User: How can a minibinder cover a site that mixes oily and aromatic side chains with charged groups and exposed loop backbone? The target is DNA damage-inducible protein I from Morganellaceae.

Target sequence: MLRIEILFDKNALQKPTDVMLHALEAEIQRKLSPQYPDMVTRVAFSSSQRINISGTKLTQDKARIEEILEEIWQDDGWLPEQNLED

Starting binder: SEQIRRSYRLSMANLTILYRADRRGLTRKAERAREAGDEEGFRRVTRALAELDAQYEEDRRAIYERYLRKMREAAAQ

Computed backbone of the complex, before any changes:
């Protein structure tokens, strides 16, 4: 079972909003669940930042998953709607 | 060294996510200015976009240089 954990530093001067973390989690599921239908994803804040990818035995799978993650944060289509009334 | 690389990747993700959010907002403001025929507004937002892009590249470089410094320090242990 594929497990992806992305922990952002809760003490960082600039960090994503909670809404952004939820949207990131949903986009990871959307991109990977066709290949890993029972995968578990956790995107949250913690006292230190960390990425953990586990539950795959193949090194190529981990590298491919990391490439997909890079594509996700390079894309703005999954980001929550900004407050346009600012 | 693997921990250092993971930290670098997540710092880049954080920067990129925030940058993409800001850039999309400014791009939408530029589109509204163009649709309204507000040429001064469009130029002002276009300048803000260029400044945002330049800041992003500077911040990327700073994160990468910090990564390299940490890798050198780890190798010197």
């Amino acid at each position: 079972m594929l497990r992806i954990e992305i922990l952002f530093d809760k003490n960082a001067l600039q960090k994503p909003t909670d809404v952004m973390l939820h949207a990131l989690e949903a986009e990871i599921q959307r991109k990977l669940s066709p290949q890993y239908p029972d995968m578990v994803t956790r995107v949250a804040f913690s006292s230190s930042q960390r990425i953990n990818i586990s539950g795959t035995k193949l090194t190529q799978d981990k590298a491919r998953i990391e490439e997909i993650l890079e594509e996700i944060w390079q894309d703005d289509g999954w980001l929550p709607e900004q407050n346009l009334e600012d | 060294s693997e921990q250092i690389r993971r930290s670098y990747r997540l710092s880049m993700a954080n920067l990129t996510i925030l940058y993409r959010a800001d850039r999309r907002g400014l791009t939408r403001k530029a589109e509204r200015a163009r649709e309204a025929g507000d040429e001064e507004g469009f130029r002002r937002v276009t300048r803000a976009l260029a400044e945002l892009d330049a800041q992003y590249e500077e911040d990327r470089r700073a994160i990468y240089e910090r990564y390299l410094r940490k890798m050198r320090e780890a190798a010197a242990q």

Expert: It has to bury nonpolar surface while giving partners to the polar groups it takes out of water. All structures and outcomes here are computed predictions, with no binding measurements behind them. Each mutant is compared with the parent sequence, the best design so far, and replaces it only by ranking higher.

User: What does R24M do, in the binder's first helix?

Expert: It ranks lower. Arg24 hydrogen-bonds to the target's loop backbone at Asp76, Leu79 and Pro80 and rests against Leu79. The mutant has no reliable placement, but methionine's side chain cannot donate those bonds, a likely cause.

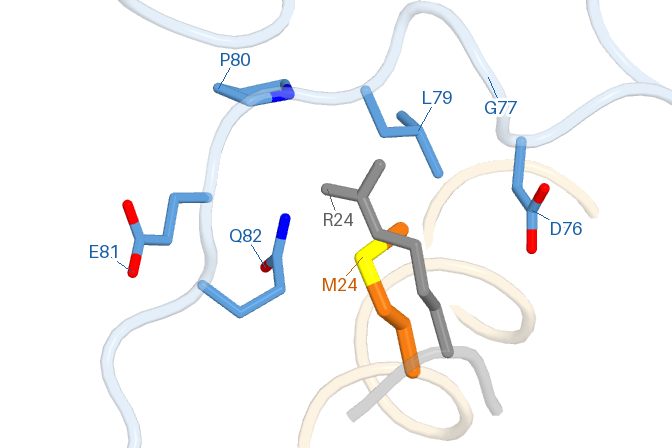
R24M beside target Asp76, Leu79 and Pro80, with the old side chain gray, the new one orange and target residues blue. Each close-up shows one of several predicted models, with close polar atoms joined by dashes; the discussion ignores those that don't recur across predictions.

User: And L18S, on the same helix?

Expert: Predicted affinity is far lower. Leu18 lies against target Gln14 and Lys15. Small, polar serine probably cannot cover their carbon chains, though its own contacts are uncertain.

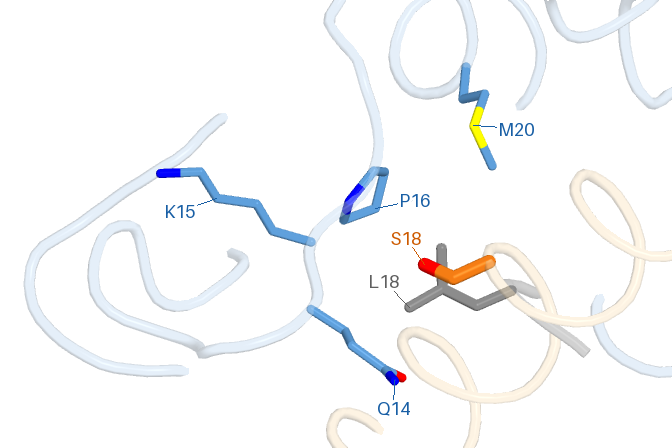
L18S with target Gln14, Lys15, Pro16 and Met20.

User: What about L10H with R20K?

Expert: This mutant is a far poorer predicted binder, with no dependable bound arrangement. Leu10 meets target Phe8, Gln49 and Arg50, while Arg20 hydrogen-bonds to the side chain and backbone of target Gln74. Histidine adds polarity and lysine offers fewer donors, so either could be responsible.

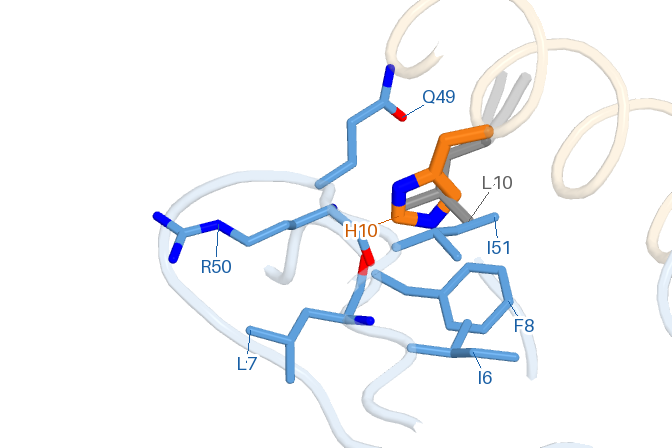
L10H with target Phe8, Gln49 and Arg50.

User: How do A13Y and T16L fare together?

Expert: They are expected to reduce affinity. Ala13 sits against target Trp73, and Thr16 against target Gln74. Larger side chains may crowd that target helix, but the mutant's geometry is unclear and neither substitution is isolated.

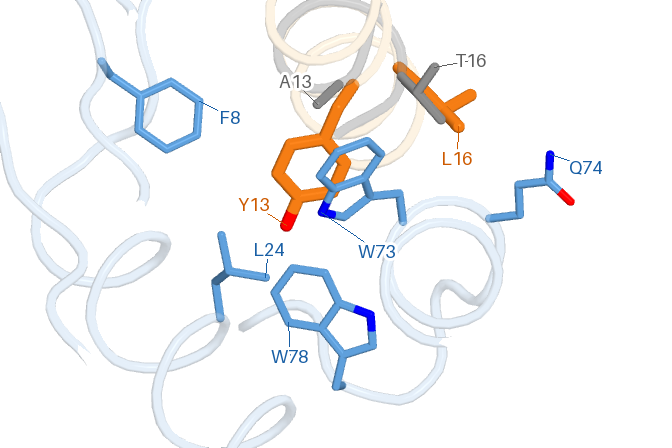
A13Y and T16L with target Phe8, Trp73 and Gln74.

User: What happens with R20T?

Expert: It ranks about the same. Thr20 only grazes target Trp73, Gln74, Asp76 and Leu79, so the arginine's hydrogen bonds to Gln74 appear dispensable.

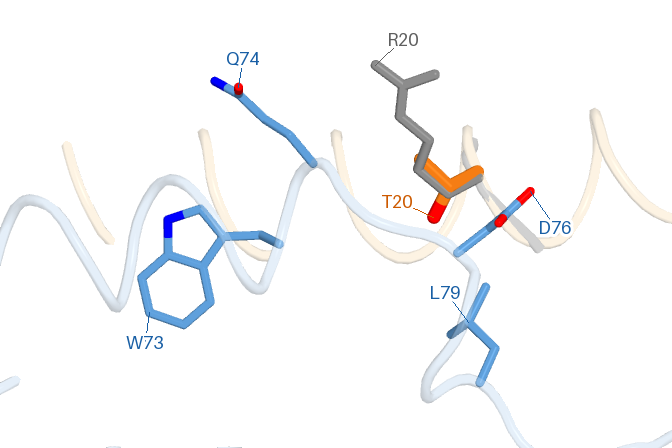
R20T with target Trp73, Gln74, Asp76 and Leu79.

User: And R24D?

Expert: It is predicted to bind far worse, and cannot be placed with confidence. Aspartate cannot replace arginine as a donor to the loop backbone, and its charge may repel target Asp76 and Glu81.

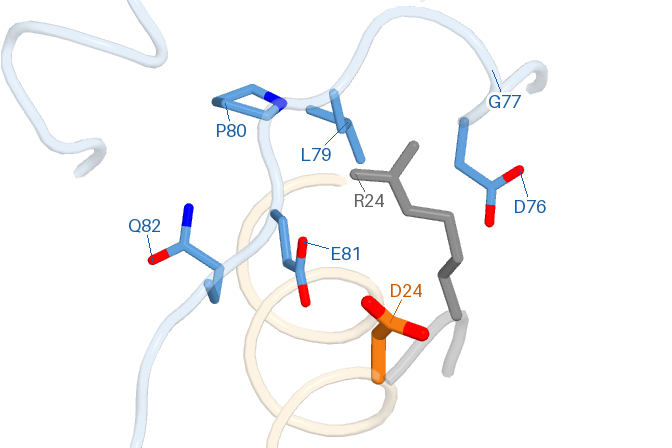
R24D with target Asp76, Leu79, Pro80 and Glu81.

User: What does L10V do?

Expert: Predicted affinity is far higher, and this mutant becomes the parent sequence. Val10 keeps leucine's contacts with target Phe8, Gln49 and Arg50 and adds Ile51, which binder Arg9 now also touches. The shorter, branched side chain may let the helix settle closer to the target's strands.

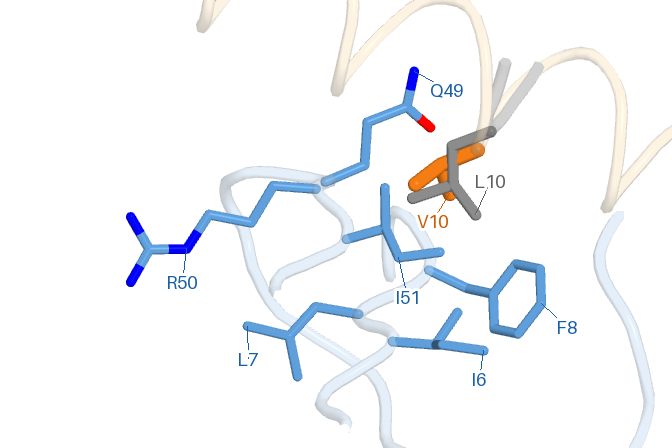
L10V with target Phe8, Gln49, Arg50 and Ile51.

User: How does R24E compare with that parent sequence?

Expert: It ranks far lower, leaving the complex uncertain. Glutamate reaches farther than aspartate but likewise cannot supply Arg24's bonds to the target backbone. Both acids cost more than methionine, suggesting that this loop disfavors negative charge.

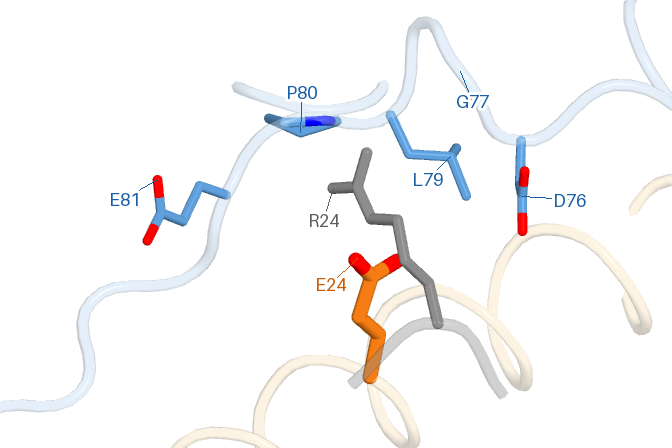
R24E with target Asp76, Leu79, Pro80 and Glu81.

User: What about R6P with A13S?

Expert: The pair is expected to reduce affinity sharply. In the parent sequence, Arg6 touches target Ile51 and Ala13 touches target Trp73; the mutant's contacts are unresolved. Proline may distort the first helix, and serine puts a hydroxyl at a nonpolar contact, but their effects cannot be separated.

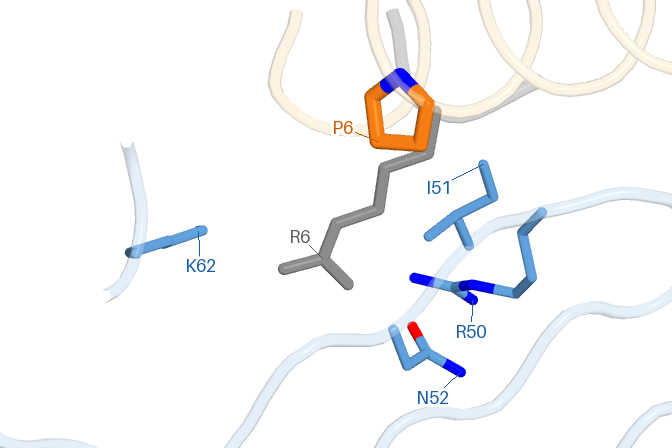
R6P with target Arg50, Ile51, Asn52 and Lys62.

User: And V10R?

Expert: This is a much poorer predicted binder, without a trustworthy placement. Val10 nestles among target Phe8, Gln49, Arg50 and Ile51. Arginine is probably too long and polar there, and brings a like charge toward Arg50.

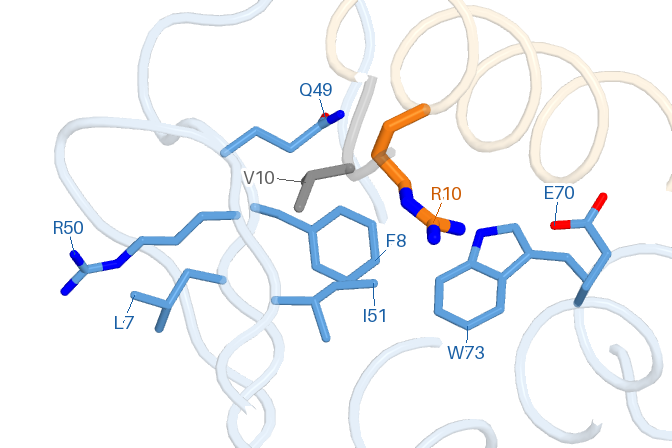
V10R with target Phe8, Gln49, Arg50 and Ile51.

User: What does A21Y do, farther along the first helix?

Expert: It is predicted to bind better and joins L10V in the parent sequence. Ala21 scarcely reaches target Met20, Leu79 and Gln82, whereas Tyr21 lies against them all and forms a backbone hydrogen bond with Gln82. The ring plausibly fills unused space. Binder Arg24 also gains a bond to Gln82 and binder Lys29 meets target Leu84, while binder Arg28 loses its salt bridge to target Glu81.

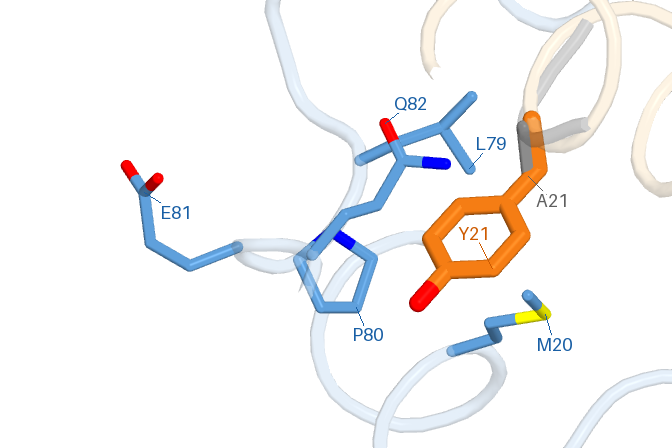
A21Y with target Met20, Leu79 and Gln82.

User: How about R6A?

Expert: Predicted affinity is essentially unchanged, so Arg6 stays. It touches target Ile51 and hydrogen-bonds to Asn52, but lies near the target's positive Lys62. Ala6 only brushes target Arg50 and Ile51, so lost contacts and relieved repulsion may cancel.

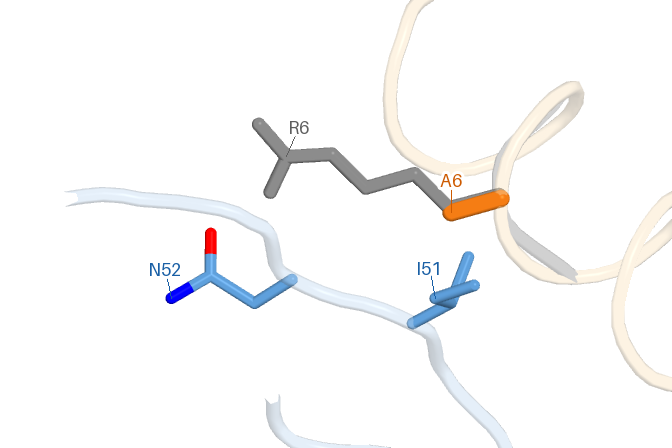
R6A with target Ile51 and Asn52.

User: What about I17Y with R20Q?

Expert: The mutant ranks far lower, and its binding geometry is uncertain. Ile17 fits against target Phe8, Trp73 and Trp78, where tyrosine may be too bulky. Arg20 bonds to target Gln74 but tolerates threonine, which casts suspicion on I17Y without isolating it.

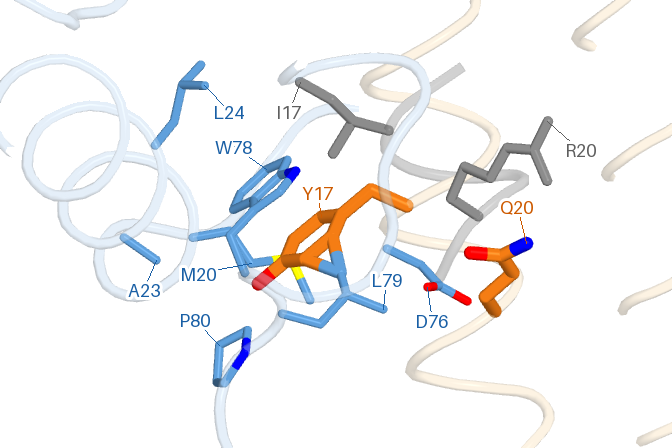
I17Y and R20Q with target Met20, Leu24, Trp78 and Leu79.

User: And V45H, in the second helix?

Expert: The rank hardly moves, and the substitution is not kept. Val45 has no consistent target contact, and His45 merely skims target Asp86. Binder Arg32 gains a hydrogen bond to the backbone of target Leu84, with no evident benefit.

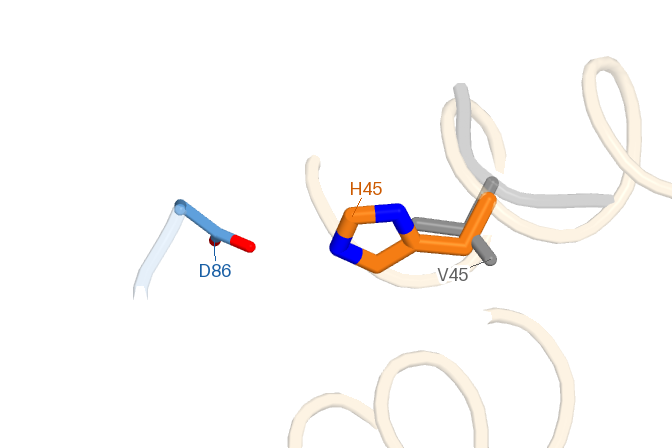
V45H with target Asp86.

User: What does G41R do in that helix?

Expert: It is predicted to bind about equally well, so the parent sequence stands. Gly41 has no steady partner, while Arg41 forms a salt bridge with target Asp86. An ion pair at the end of the target chain may gain little over contact with water.

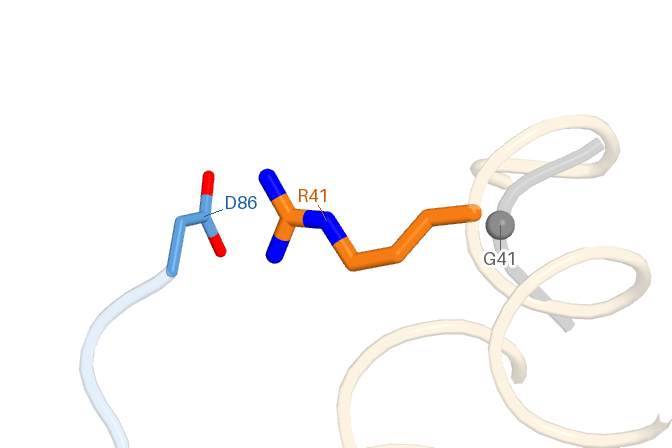
G41R with target Asp86.

User: How do R6A and R9I fare together?

Expert: They are expected to enhance affinity, and both are kept. Arg9 touches target Ile51 and forms a salt bridge with Glu66; Ile9 instead lies against target Ile51 and Trp73. Ala6 gives up the bond to target Asn52 and rests on Arg50 and Ile51. Binder Arg5 takes over the Glu66 bridge, and binder Ala13 gains target Phe8. Since R6A alone is neutral, isoleucine's nonpolar packing probably drives the gain, though it may depend on Ala6.

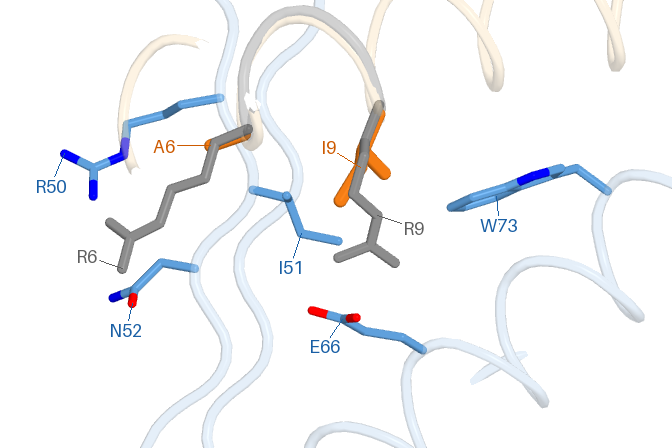
R9I and R6A with target Arg50, Ile51, Glu66 and Trp73.

User: Which design is best overall?

Expert: The one carrying R6A, R9I, L10V and A21Y, which ranks far above the start and has a confidently predicted interface.

Final sequence: SEQIRASYIVSMANLTILYRYDRRGLTRKAERAREAGDEEGFRRVTRALAELDAQYEEDRRAIYERYLRKMREAAAQ

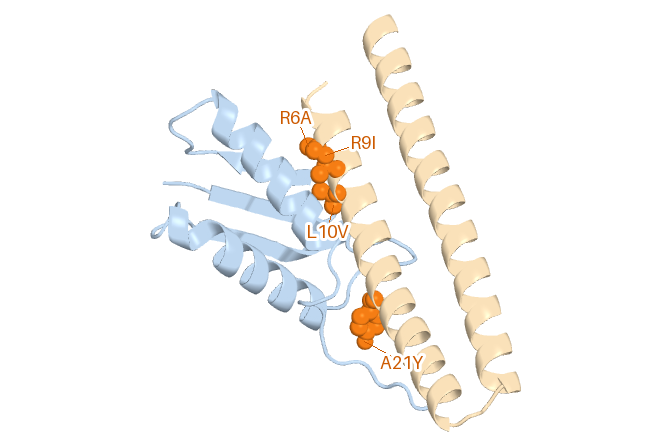
The whole final complex, with the target pale blue, the binder pale orange and side chains that differ from the start as orange spheres.

User: So what does this target want from a binder?

Expert: The predictions favor an interface carried by the binder's first helix, with nonpolar Ile9 and compact Val10 against the patch formed by target Phe8, Ile51 and Trp73. Farther along, they favor Leu18 against target Gln14 and Lys15, a large ring such as Tyr21 over target Met20 and Leu79, and Arg24 donating hydrogen bonds to the loop backbone. Small Ala13 and aliphatic Ile17 also seem worth keeping, though that evidence comes only from paired substitutions.

They disfavor arginine at binder position 10, serine at 18, methionine or especially an acid at 24, and probably proline within the helix. The hydrogen bonds from position 20 and added contacts between the second helix and target Asp86 appear to matter little.